The target is a lipocalin family protein from Croceivirga, or possibly one domain of it.

Target sequence: MKSIFKPLTFLCLLILFSCEKSTVEEEAIVADDAIIGLWNLVQIDDEDVTDLDCYNDSYIESDGENISFYILDLNEDGSCTEILVGTEALTIEEDFYYIGDEAMDFTITGNTLTWRVNATLTLLFKR

Starting minibinder sequence: GKKTREEVRREADERLKRNLEKLKPIFDKYFPGEDPIEVLRKAKKNIELAVVIFVQLGGDDEEVLDRLLKKLRKALQ

Predicted complex (target, then binder):
């Protein structure tokens, strides 16, 4: 519950103009509701996948408590098979989402989710 | 102290290697004599990506991995 907090109510009154930094949706880089949605894969390591059959329909889906990873795989006959790679519970500690005790480098800015999977693989998603 | 994003990425690399060592017997069934890291470095498209994500997340369901590796071997032929 982000925008409902009024931690500095009279300070916000003085700047009731449009909370800039301290009381708005930018309060944290990582928040449960920031990751909610269906996020379509759009890049693998800076290579656009929007023109790649099946891959352009791969996605992440989250309700804020869990996250599921789906890859659409191109079959030899041209059809796509949806593969649920995994569903994991999410927690948040400090500046990171966690799956179990492992920190995930998810960066969300507006409708763009960037996942640096490891040092050699980065995925970009849009919702 | 607090982790940096660079530390998180390094930990992810180490985790990938650890997870592959645990899964090496299954991996070797489909890619005998090959370095799993090198096979997965091609994982930009298709089933390779699914395998990398499965391993990265610490997946341990051997039946799922068997299916993924069968598809990967076929895709690389």
């Amino acid at each position: 519950m982000k925008s409902i907090f009024k931690p500095l109510t009279f300070l916000c009154l003085l700047i009731l103009f449009s909370c800039e930094k301290s009381t708005v949706e930018e309060e944290a880089i990582v928040a449960d509701d920031a990751i909610i949605g269906l996020w379509n894969l759009v890049q693998i390591d800076d290579e656009d996948v929007t023109d790649l059959d099946c891959y352009n329909d791969s996605y992440i889906e989250s309700d804020g408590e869990n996250i599921s990873f789906y890859i659409l795989d191109l079959n030899e006959d041209g059809s796509c098979t949806e593969i649920l790679v995994g569903t994991e519970a999410l927690t948040i500690e400090e500046d990171f989402y966690y799956i179990g005790d492992e920190a995930m480098d998810f960066t969300i800015t507006g409708n763009t989710l960037t996942w640096r999977v490891n040092a050699t693989l980065t995925l970009l998603f849009k919702r | 102290g607090k982790k940096t994003r660079e530390e998180v990425r390094r930990e992810a690399d180490e985790r990938l290697k650890r997870n592959l060592e645990k899964l090496k017997p299954i991996f070797d069934k489909y890619f005998p004599g090959e370095d799993p890291i090198e096979v997965l470095r091609k994982a930009k498209k298709n089933i390779e990506l699914a395998v990398v994500i499965f391993v990265q997340l610490g997946g341990d369901d051997e039946e799922v991995l068997d299916r993924l590796l069968k598809k990967l071997r076929k895709a690389l032929q």

All structures and binding effects here were computed, not measured, and may be mistaken.

## Trial 1: Position 49

The first substitution was leucine 49 to tyrosine in the binder's third helix, where leucine lay against the target's Ile71, Leu121 and Leu123. Computed binding was essentially unchanged, and the starting design remained the running best. Tyrosine kept target Leu121 and reached Ile44, apparently trading one hydrophobic contact for another.

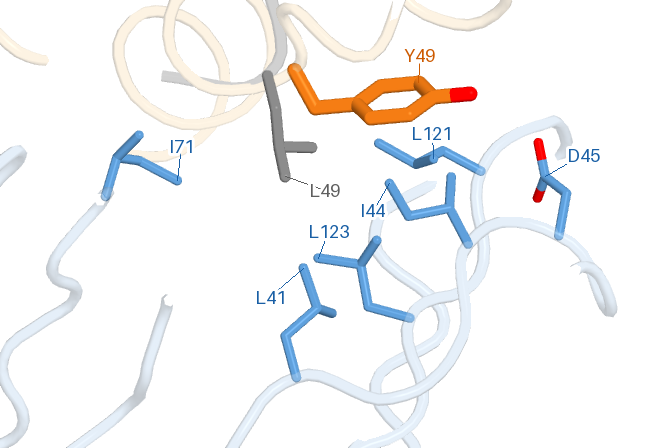
Leucine 49 (old, gray) to tyrosine (new, orange), with target Ile44, Ile71, Leu121 and Leu123 in blue. Here and below, any dashes link polar atoms that lie close in one sampled model; the discussion ignores those that don't recur across predictions.

## Trial 2: Positions 47 and 50

Binder isoleucine 47 was changed to glutamine and alanine 50 to glycine. The loop isoleucine grazed target Tyr55 and Asp73, while the third-helix alanine rested on Ile71. The pair came out ahead in the prediction and became the running best. Gln47 met target Ile44 and Leu52, and its backbone hydrogen-bonded to Tyr55; Gly50 made little contact. The binder may have settled into a better fit, though neither substitution could be credited alone.

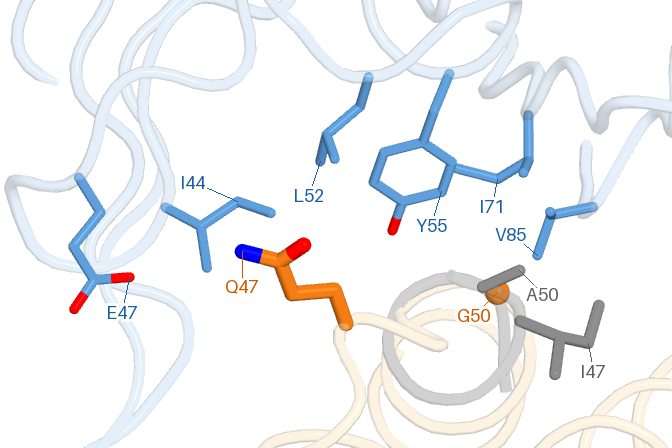
Isoleucine 47 to glutamine and alanine 50 to glycine near target Ile44, Leu52, Tyr55 and Ile71, with the old binder superimposed on the new pose.

## Trial 3: Position 64

In the binder's fourth helix, valine 64, which only brushed target Leu84 and Val85, was changed to glutamine. Computed binding went up, and the substitution joined the running best. Glutamine lay against target Ile83. Its longer side chain probably reached that strand more easily, and it also suits a helix better than beta-branched valine.

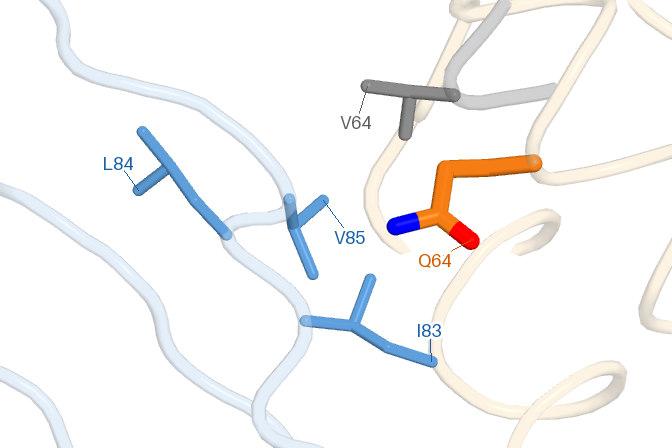
Valine 64 to glutamine beside target Ile83, Leu84 and Val85.

## Trial 4: Positions 3 and 67

This trial changed binder lysine 3 to isoleucine and arginine 67 to tyrosine. The loop lysine skimmed target Phe96, Tyr98 and Ala103, and the fourth-helix arginine skimmed Thr81 and Ile83. The prediction hardly moved, so neither was kept. Ile3 touched target Phe96 and Tyr67 hydrogen-bonded to Asn75, contacts perhaps too peripheral to matter.

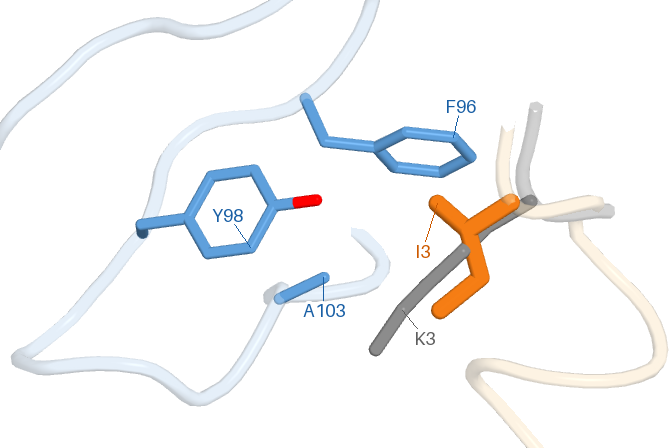
Lysine 3 to isoleucine near target Phe96, Tyr98 and Ala103.

## Trial 5: Position 56

Binder glutamine 56 to tyrosine replaced a third-helix residue that hydrogen-bonded to target Asn118 and Thr120 and touched Leu121. The variant came out level in the prediction and was set aside. The ring lay against target Asn118 and Leu121, perhaps making up for the lost hydrogen bonds.

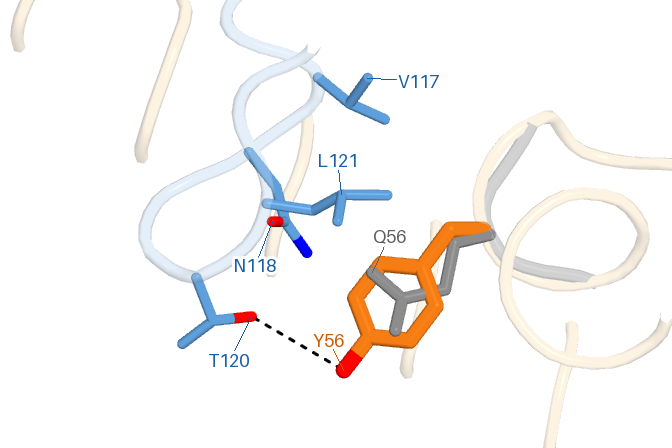
Glutamine 56 to tyrosine beside target Asn118, Thr120 and Leu121.

## Trial 6: Positions 47 and 64

Binder glutamine 47, now only lightly touching target Leu52 and Tyr55, became tyrosine, and glutamine 64, on target Ile83, became methionine. By the model, binding was about as likely as before, and the running best stood. Tyr47 met target Ile44, Leu52 and Tyr55 and hydrogen-bonded to Glu47, while Met64 kept Ile83. Binder Leu49 lost target Tyr55, possibly offsetting the gains.

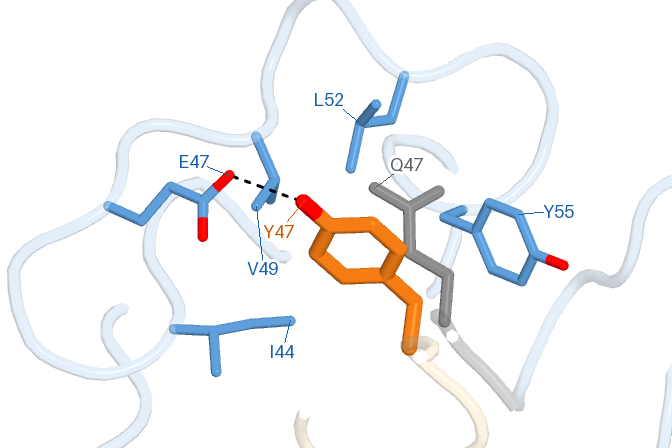
Glutamine 47 to tyrosine near target Ile44, Glu47, Leu52 and Tyr55, with the old binder superimposed on the new pose.

## Trial 7: Positions 8 and 15

In the binder's first helix, valine 8 and arginine 15 were each changed to glutamate. Valine had nestled against target Phe96, Ala103 and Asp105, and arginine had formed a salt bridge with Glu102. The pair was computed to be unfavorable and was dropped. Glu8 lost touch with target Asp105, and Glu15 faced the like charge of Glu102. Repulsion from this acidic surface was a likely cause, through either substitution or both.

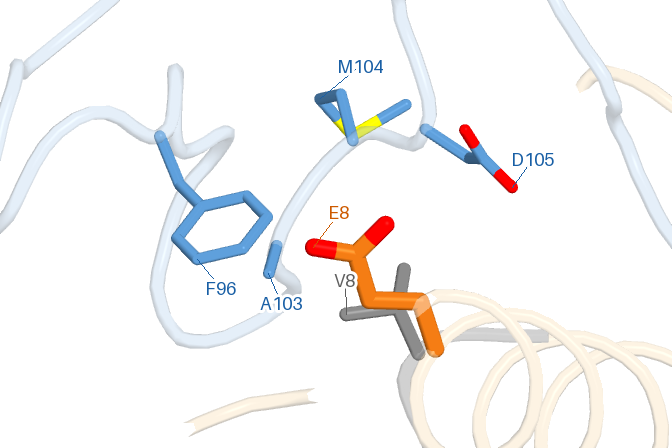
Valine 8 to glutamate beside target Phe96, Ala103 and Asp105.

## Trial 8: Positions 57 and 68

Binder leucine 57 was changed to tyrosine and leucine 68 to phenylalanine. The former, in the third helix, contacted target Phe69, Trp115, Val117 and Leu123; the latter, in the fourth, contacted Ile83. Computed binding went down, and both leucines stayed. Phe68 kept target Ile83, but Tyr57 left Phe69 and Leu123, reaching Phe5 and hydrogen-bonding to Glu102. Its ring may have been too large for the site, although it was not tested alone.

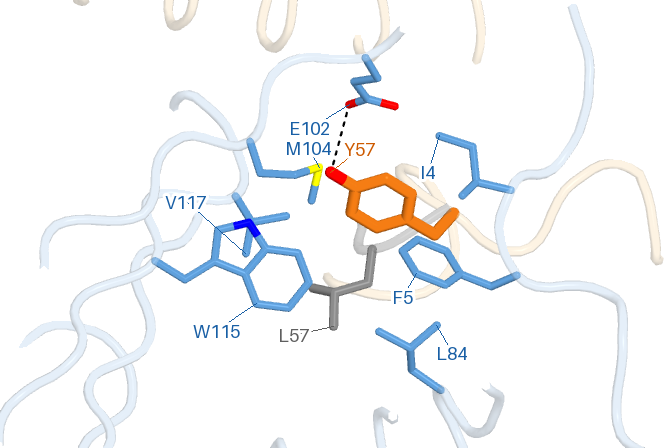
Leucine 57 to tyrosine among target Phe5, Glu102, Trp115 and Val117.

## Trial 9: Positions 49 and 74

Binder leucine 49, resting on target Tyr55, became glycine, and fourth-helix lysine 74, salt-bridged to target Glu76, became glutamine. This design was less likely to bind, by the model, and was discarded. Gly49 scarcely reached target Tyr55, and Gln74 found no lasting partner. Losing either the hydrophobic contact or the charge pair could explain the decline.

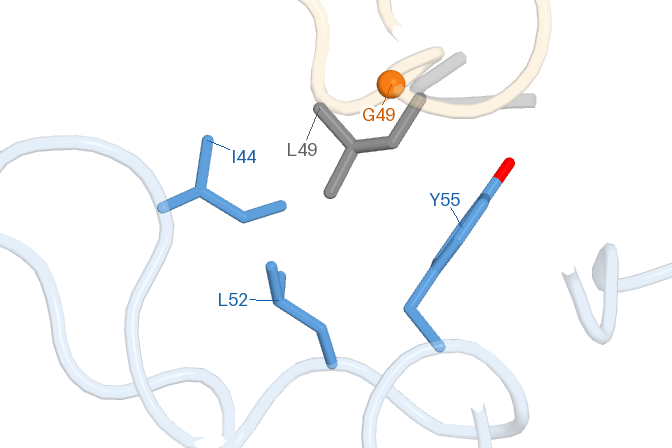
Leucine 49 to glycine near target Ile44, Leu52 and Tyr55.

## Trial 10: Position 64

Binder glutamine 64, in contact with target Ile83, was changed to leucine. Computed binding held steady, and glutamine was retained. Leucine leaned on target Val85 instead. With glutamine, leucine and, in a pair, methionine faring alike, reach or helix preference seemed to matter more than polarity.

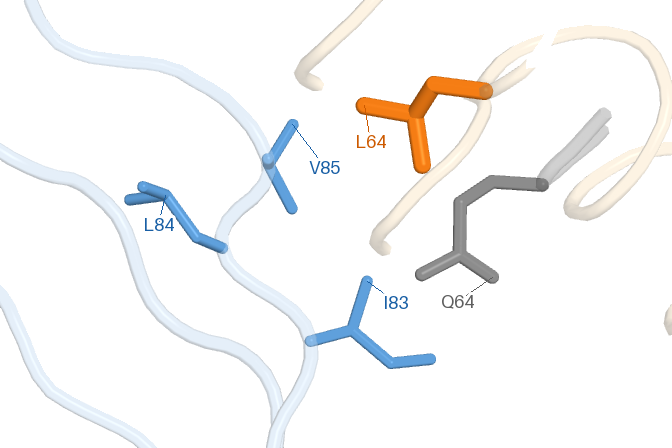
Glutamine 64 to leucine beside target Ile83, Leu84 and Val85.

## Trial 11: Positions 44 and 48

Binder lysine 44 was changed to phenylalanine and glutamate 48 to aspartate. The second-helix lysine formed a salt bridge with target Asp45, and the loop glutamate sat near the like charge of Asp73. The variant came out far behind in the prediction and was rejected. Phe44 touched target Asp45 and Leu121, Asp48 remained near Asp73, and binder Leu49 lost Tyr55. Covering a carboxylate with a ring while removing its partner charge was plausibly costly, but the aspartate may have contributed.

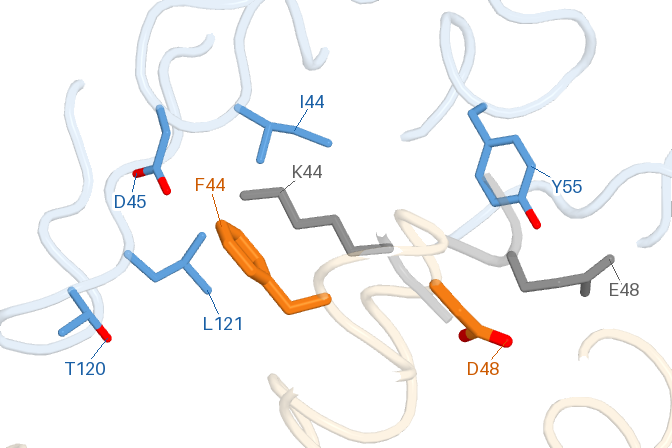
Lysine 44 to phenylalanine and glutamate 48 to aspartate near target Asp45, Tyr55 and Leu121.

## Trial 12: Positions 3 and 16

Binder lysine 3, at the fringe of target Phe96, Tyr98 and Ala103, became aspartate, and first-helix leucine 16, grazing target Asn118, became arginine. The pair was computed to be neutral and was not adopted. Asp3 made no persistent contact, while Arg16 lay against target Asn118 and hydrogen-bonded to Thr120. That bond may have added little because it competed with water.

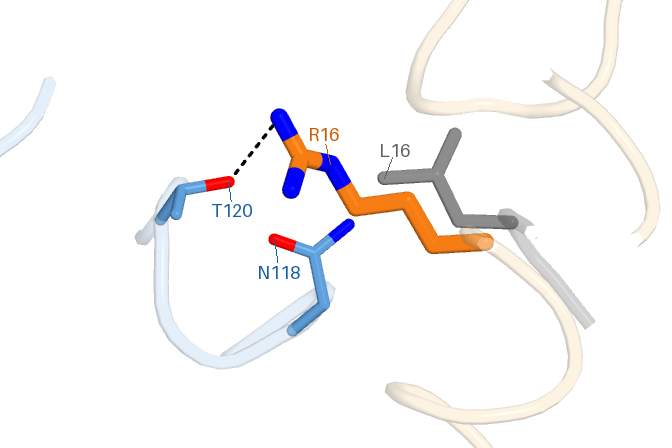
Leucine 16 to arginine beside target Asn118 and Thr120.

## Trial 13: Position 9

Binder arginine 9 to valine removed a first-helix charge that paired with target Asp105 but also lay against Arg116. Computed binding stayed about the same, as did the running best. Valine touched target Arg116, Asn118 and Ala119. Shedding an attraction and a repulsion together may have left the balance intact.

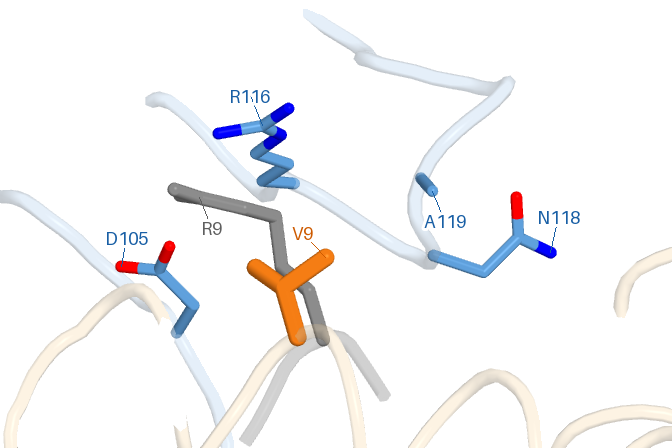
Arginine 9 to valine near target Asp105, Arg116, Asn118 and Ala119.

## Trial 14: Positions 49 and 56

Binder leucine 49, on target Tyr55, was changed to phenylalanine, and glutamine 56, hydrogen-bonded to target Asn118 and Thr120, to tyrosine. The result was a tie in the prediction, and neither was carried forward. Phe49 spread across target Ile44, Glu47, Leu52 and Tyr55, and Tyr56 kept a hydrogen bond to Thr120. The contacts did not explain why this broader coverage brought no gain.

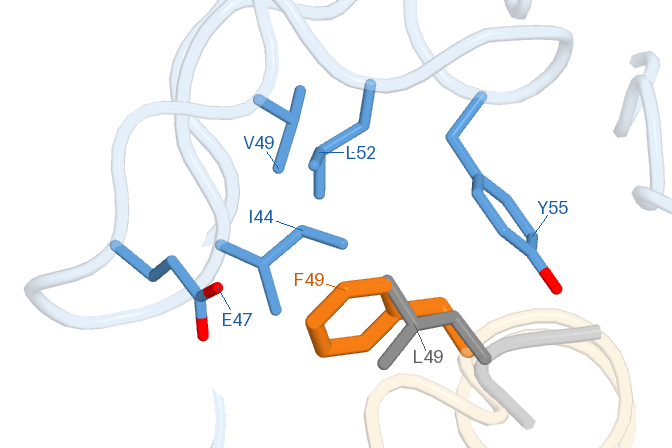
Leucine 49 to phenylalanine among target Ile44, Glu47, Leu52 and Tyr55.

## Trial 15: Position 12

Alanine 12, lying against target Asn118 from the binder's first helix, was changed to tyrosine. The model made this variant less likely to bind, so alanine stayed. Tyrosine reached target Met104, Trp115 and Val117, but neighboring binder Asp13 lost its backbone hydrogen bond with target Ala119 and turned to Asn118. The bulky ring probably displaced a closely seated helix.

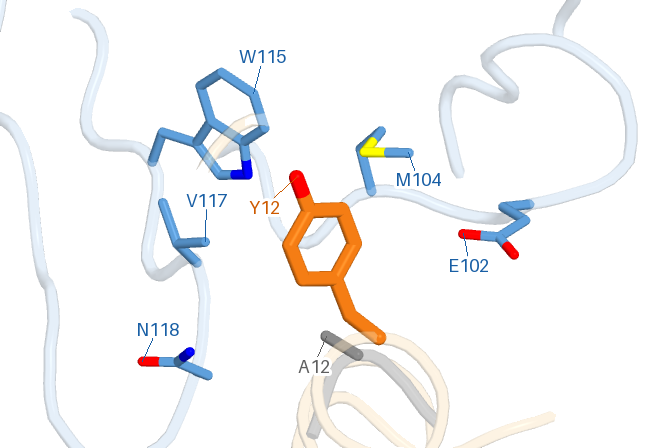
Alanine 12 to tyrosine near target Met104, Trp115, Val117 and Asn118.

## Trial 16: Positions 3 and 8

Binder lysine 3, in faint contact around target Phe96, became phenylalanine, and valine 8, against target Phe96, Ala103 and Asp105, became arginine. The pair came out behind in the prediction and was dropped. Both new residues touched target Phe96, but binder Arg5 lost it, and Arg8 lost Asp105. Since designs with either charge at position 8 had fallen behind, a compact nonpolar residue seemed to fit best, though neither was tested alone.

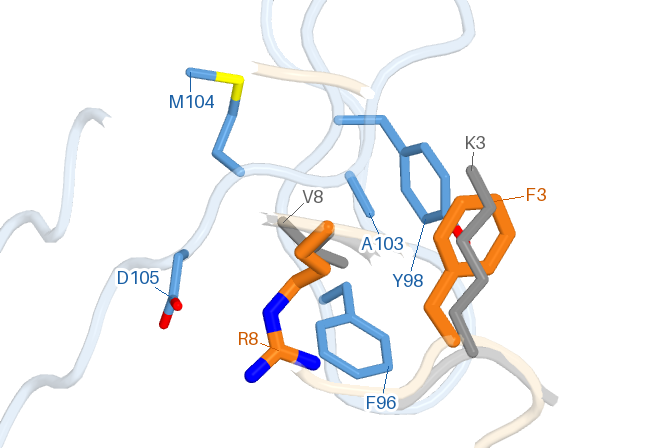
Valine 8 to arginine and lysine 3 to phenylalanine near target Phe96, Ala103 and Asp105.

## Trial 17: Positions 49 and 57

Binder leucine 49 was changed to tyrosine and leucine 57 to alanine. The former touched target Tyr55, the latter Phe69, Trp115, Val117 and Leu123. The combination was computed to be favorable and became the running best. Tyr49 met target Ile44, Leu52 and Tyr55 and hydrogen-bonded to Glu47, while Ala57 kept Phe69 and Trp115. Binder Ile53 gained target Ile44 and Leu123, and the Gly50 backbone bonded to Asp73. Alanine may have let the helix settle closer, but credit remained shared, since Tyr49 had been neutral only in an earlier background.

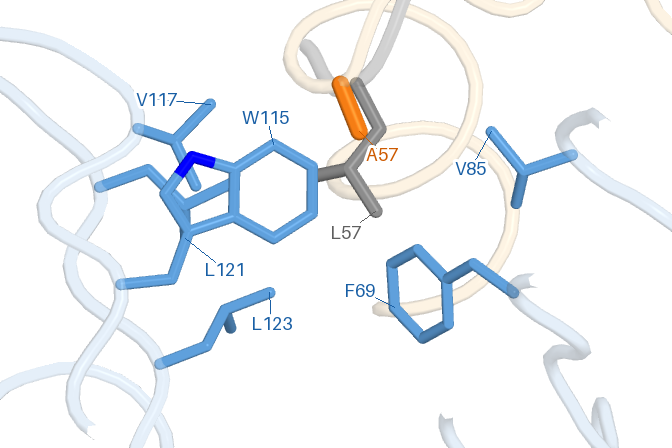
Leucine 57 to alanine beside target Phe69, Trp115, Val117 and Leu123.

## Trial 18: Position 3

Binder lysine 3, which brushed target Phe96, Tyr98, Asp101 and Ala103, was changed to tyrosine. Computed binding scarcely shifted, and lysine remained. The ring rested on target Phe96, Tyr98 and Ala103, but this terminal loop may have been too mobile to benefit.

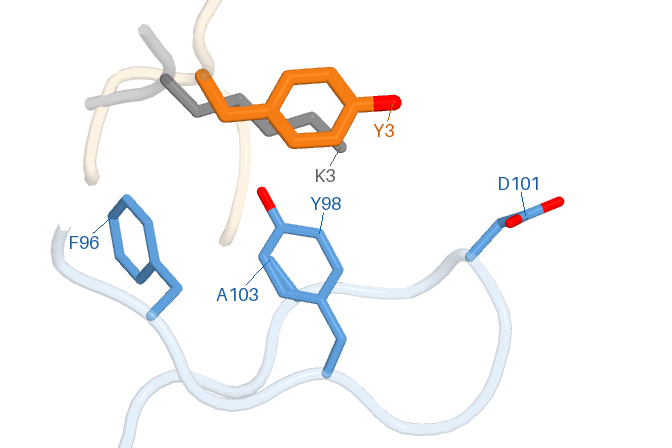
Lysine 3 to tyrosine near target Phe96, Tyr98, Asp101 and Ala103.

## Trial 19: Position 2

Binder lysine 2 to asparagine removed a loop residue's salt bridge with target Asp95. The variant came out even in the prediction and was not kept. Asparagine only grazed target Glu94, suggesting that the bridge had contributed little.

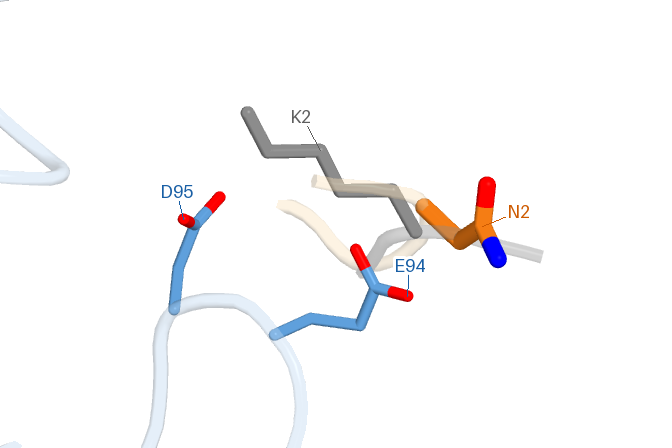
Lysine 2 to asparagine beside target Glu94 and Asp95.

## What the predictions favored

The best design overall came from trial 17 and carried Gln47, Tyr49, Gly50, Ala57 and Gln64. It came out far ahead of the start in the prediction, with a confidently modelled interface.

Final sequence: GKKTREEVRREADERLKRNLEKLKPIFDKYFPGEDPIEVLRKAKKNQEYGVVIFVQAGGDDEEQLDRLLKKLRKALQ

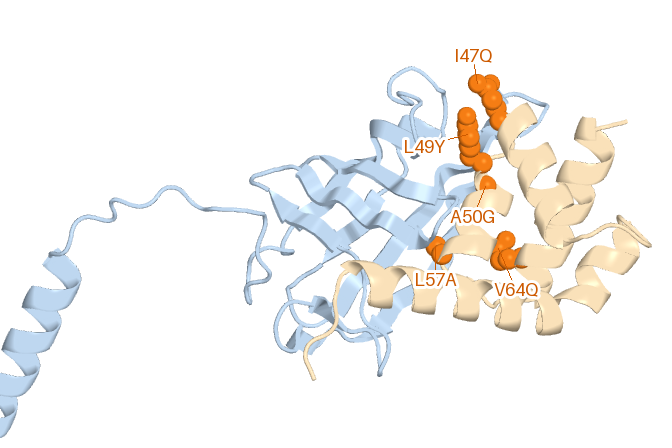
The final complex, with the target pale blue, the binder pale orange and side chains differing from the start as orange spheres.

The predictions favored a closely fitted third helix on the target's hydrophobic strands. Binder Ile53 lay against target Ile44, Phe69, Ile71 and Leu123, and binder Phe54 against Ile83 and Val85. Around them, the preferred combination was tyrosine at 49, small residues at 50 and 57, and glutamine or tyrosine at 56. Position 64 favored a side chain longer than valine, polar or not. In the first helix, compact Val8 and Ala12 suited the surface around target Phe96 and Asn118.

Positive binder residues met the target's acidic rim: Arg5 with Asp105, Arg15 with Glu102, Lys44 with Asp45, Lys71 with Asp73 and Lys74 with Glu76. The predictions argued against bulk at 12 and, on evidence from paired substitutions, against charge at 8, a ring at 57, glycine at 49, and losing the positive charge at 15, 74 or especially 44. Extra contacts at the edges, as at position 3, brought no computed gain.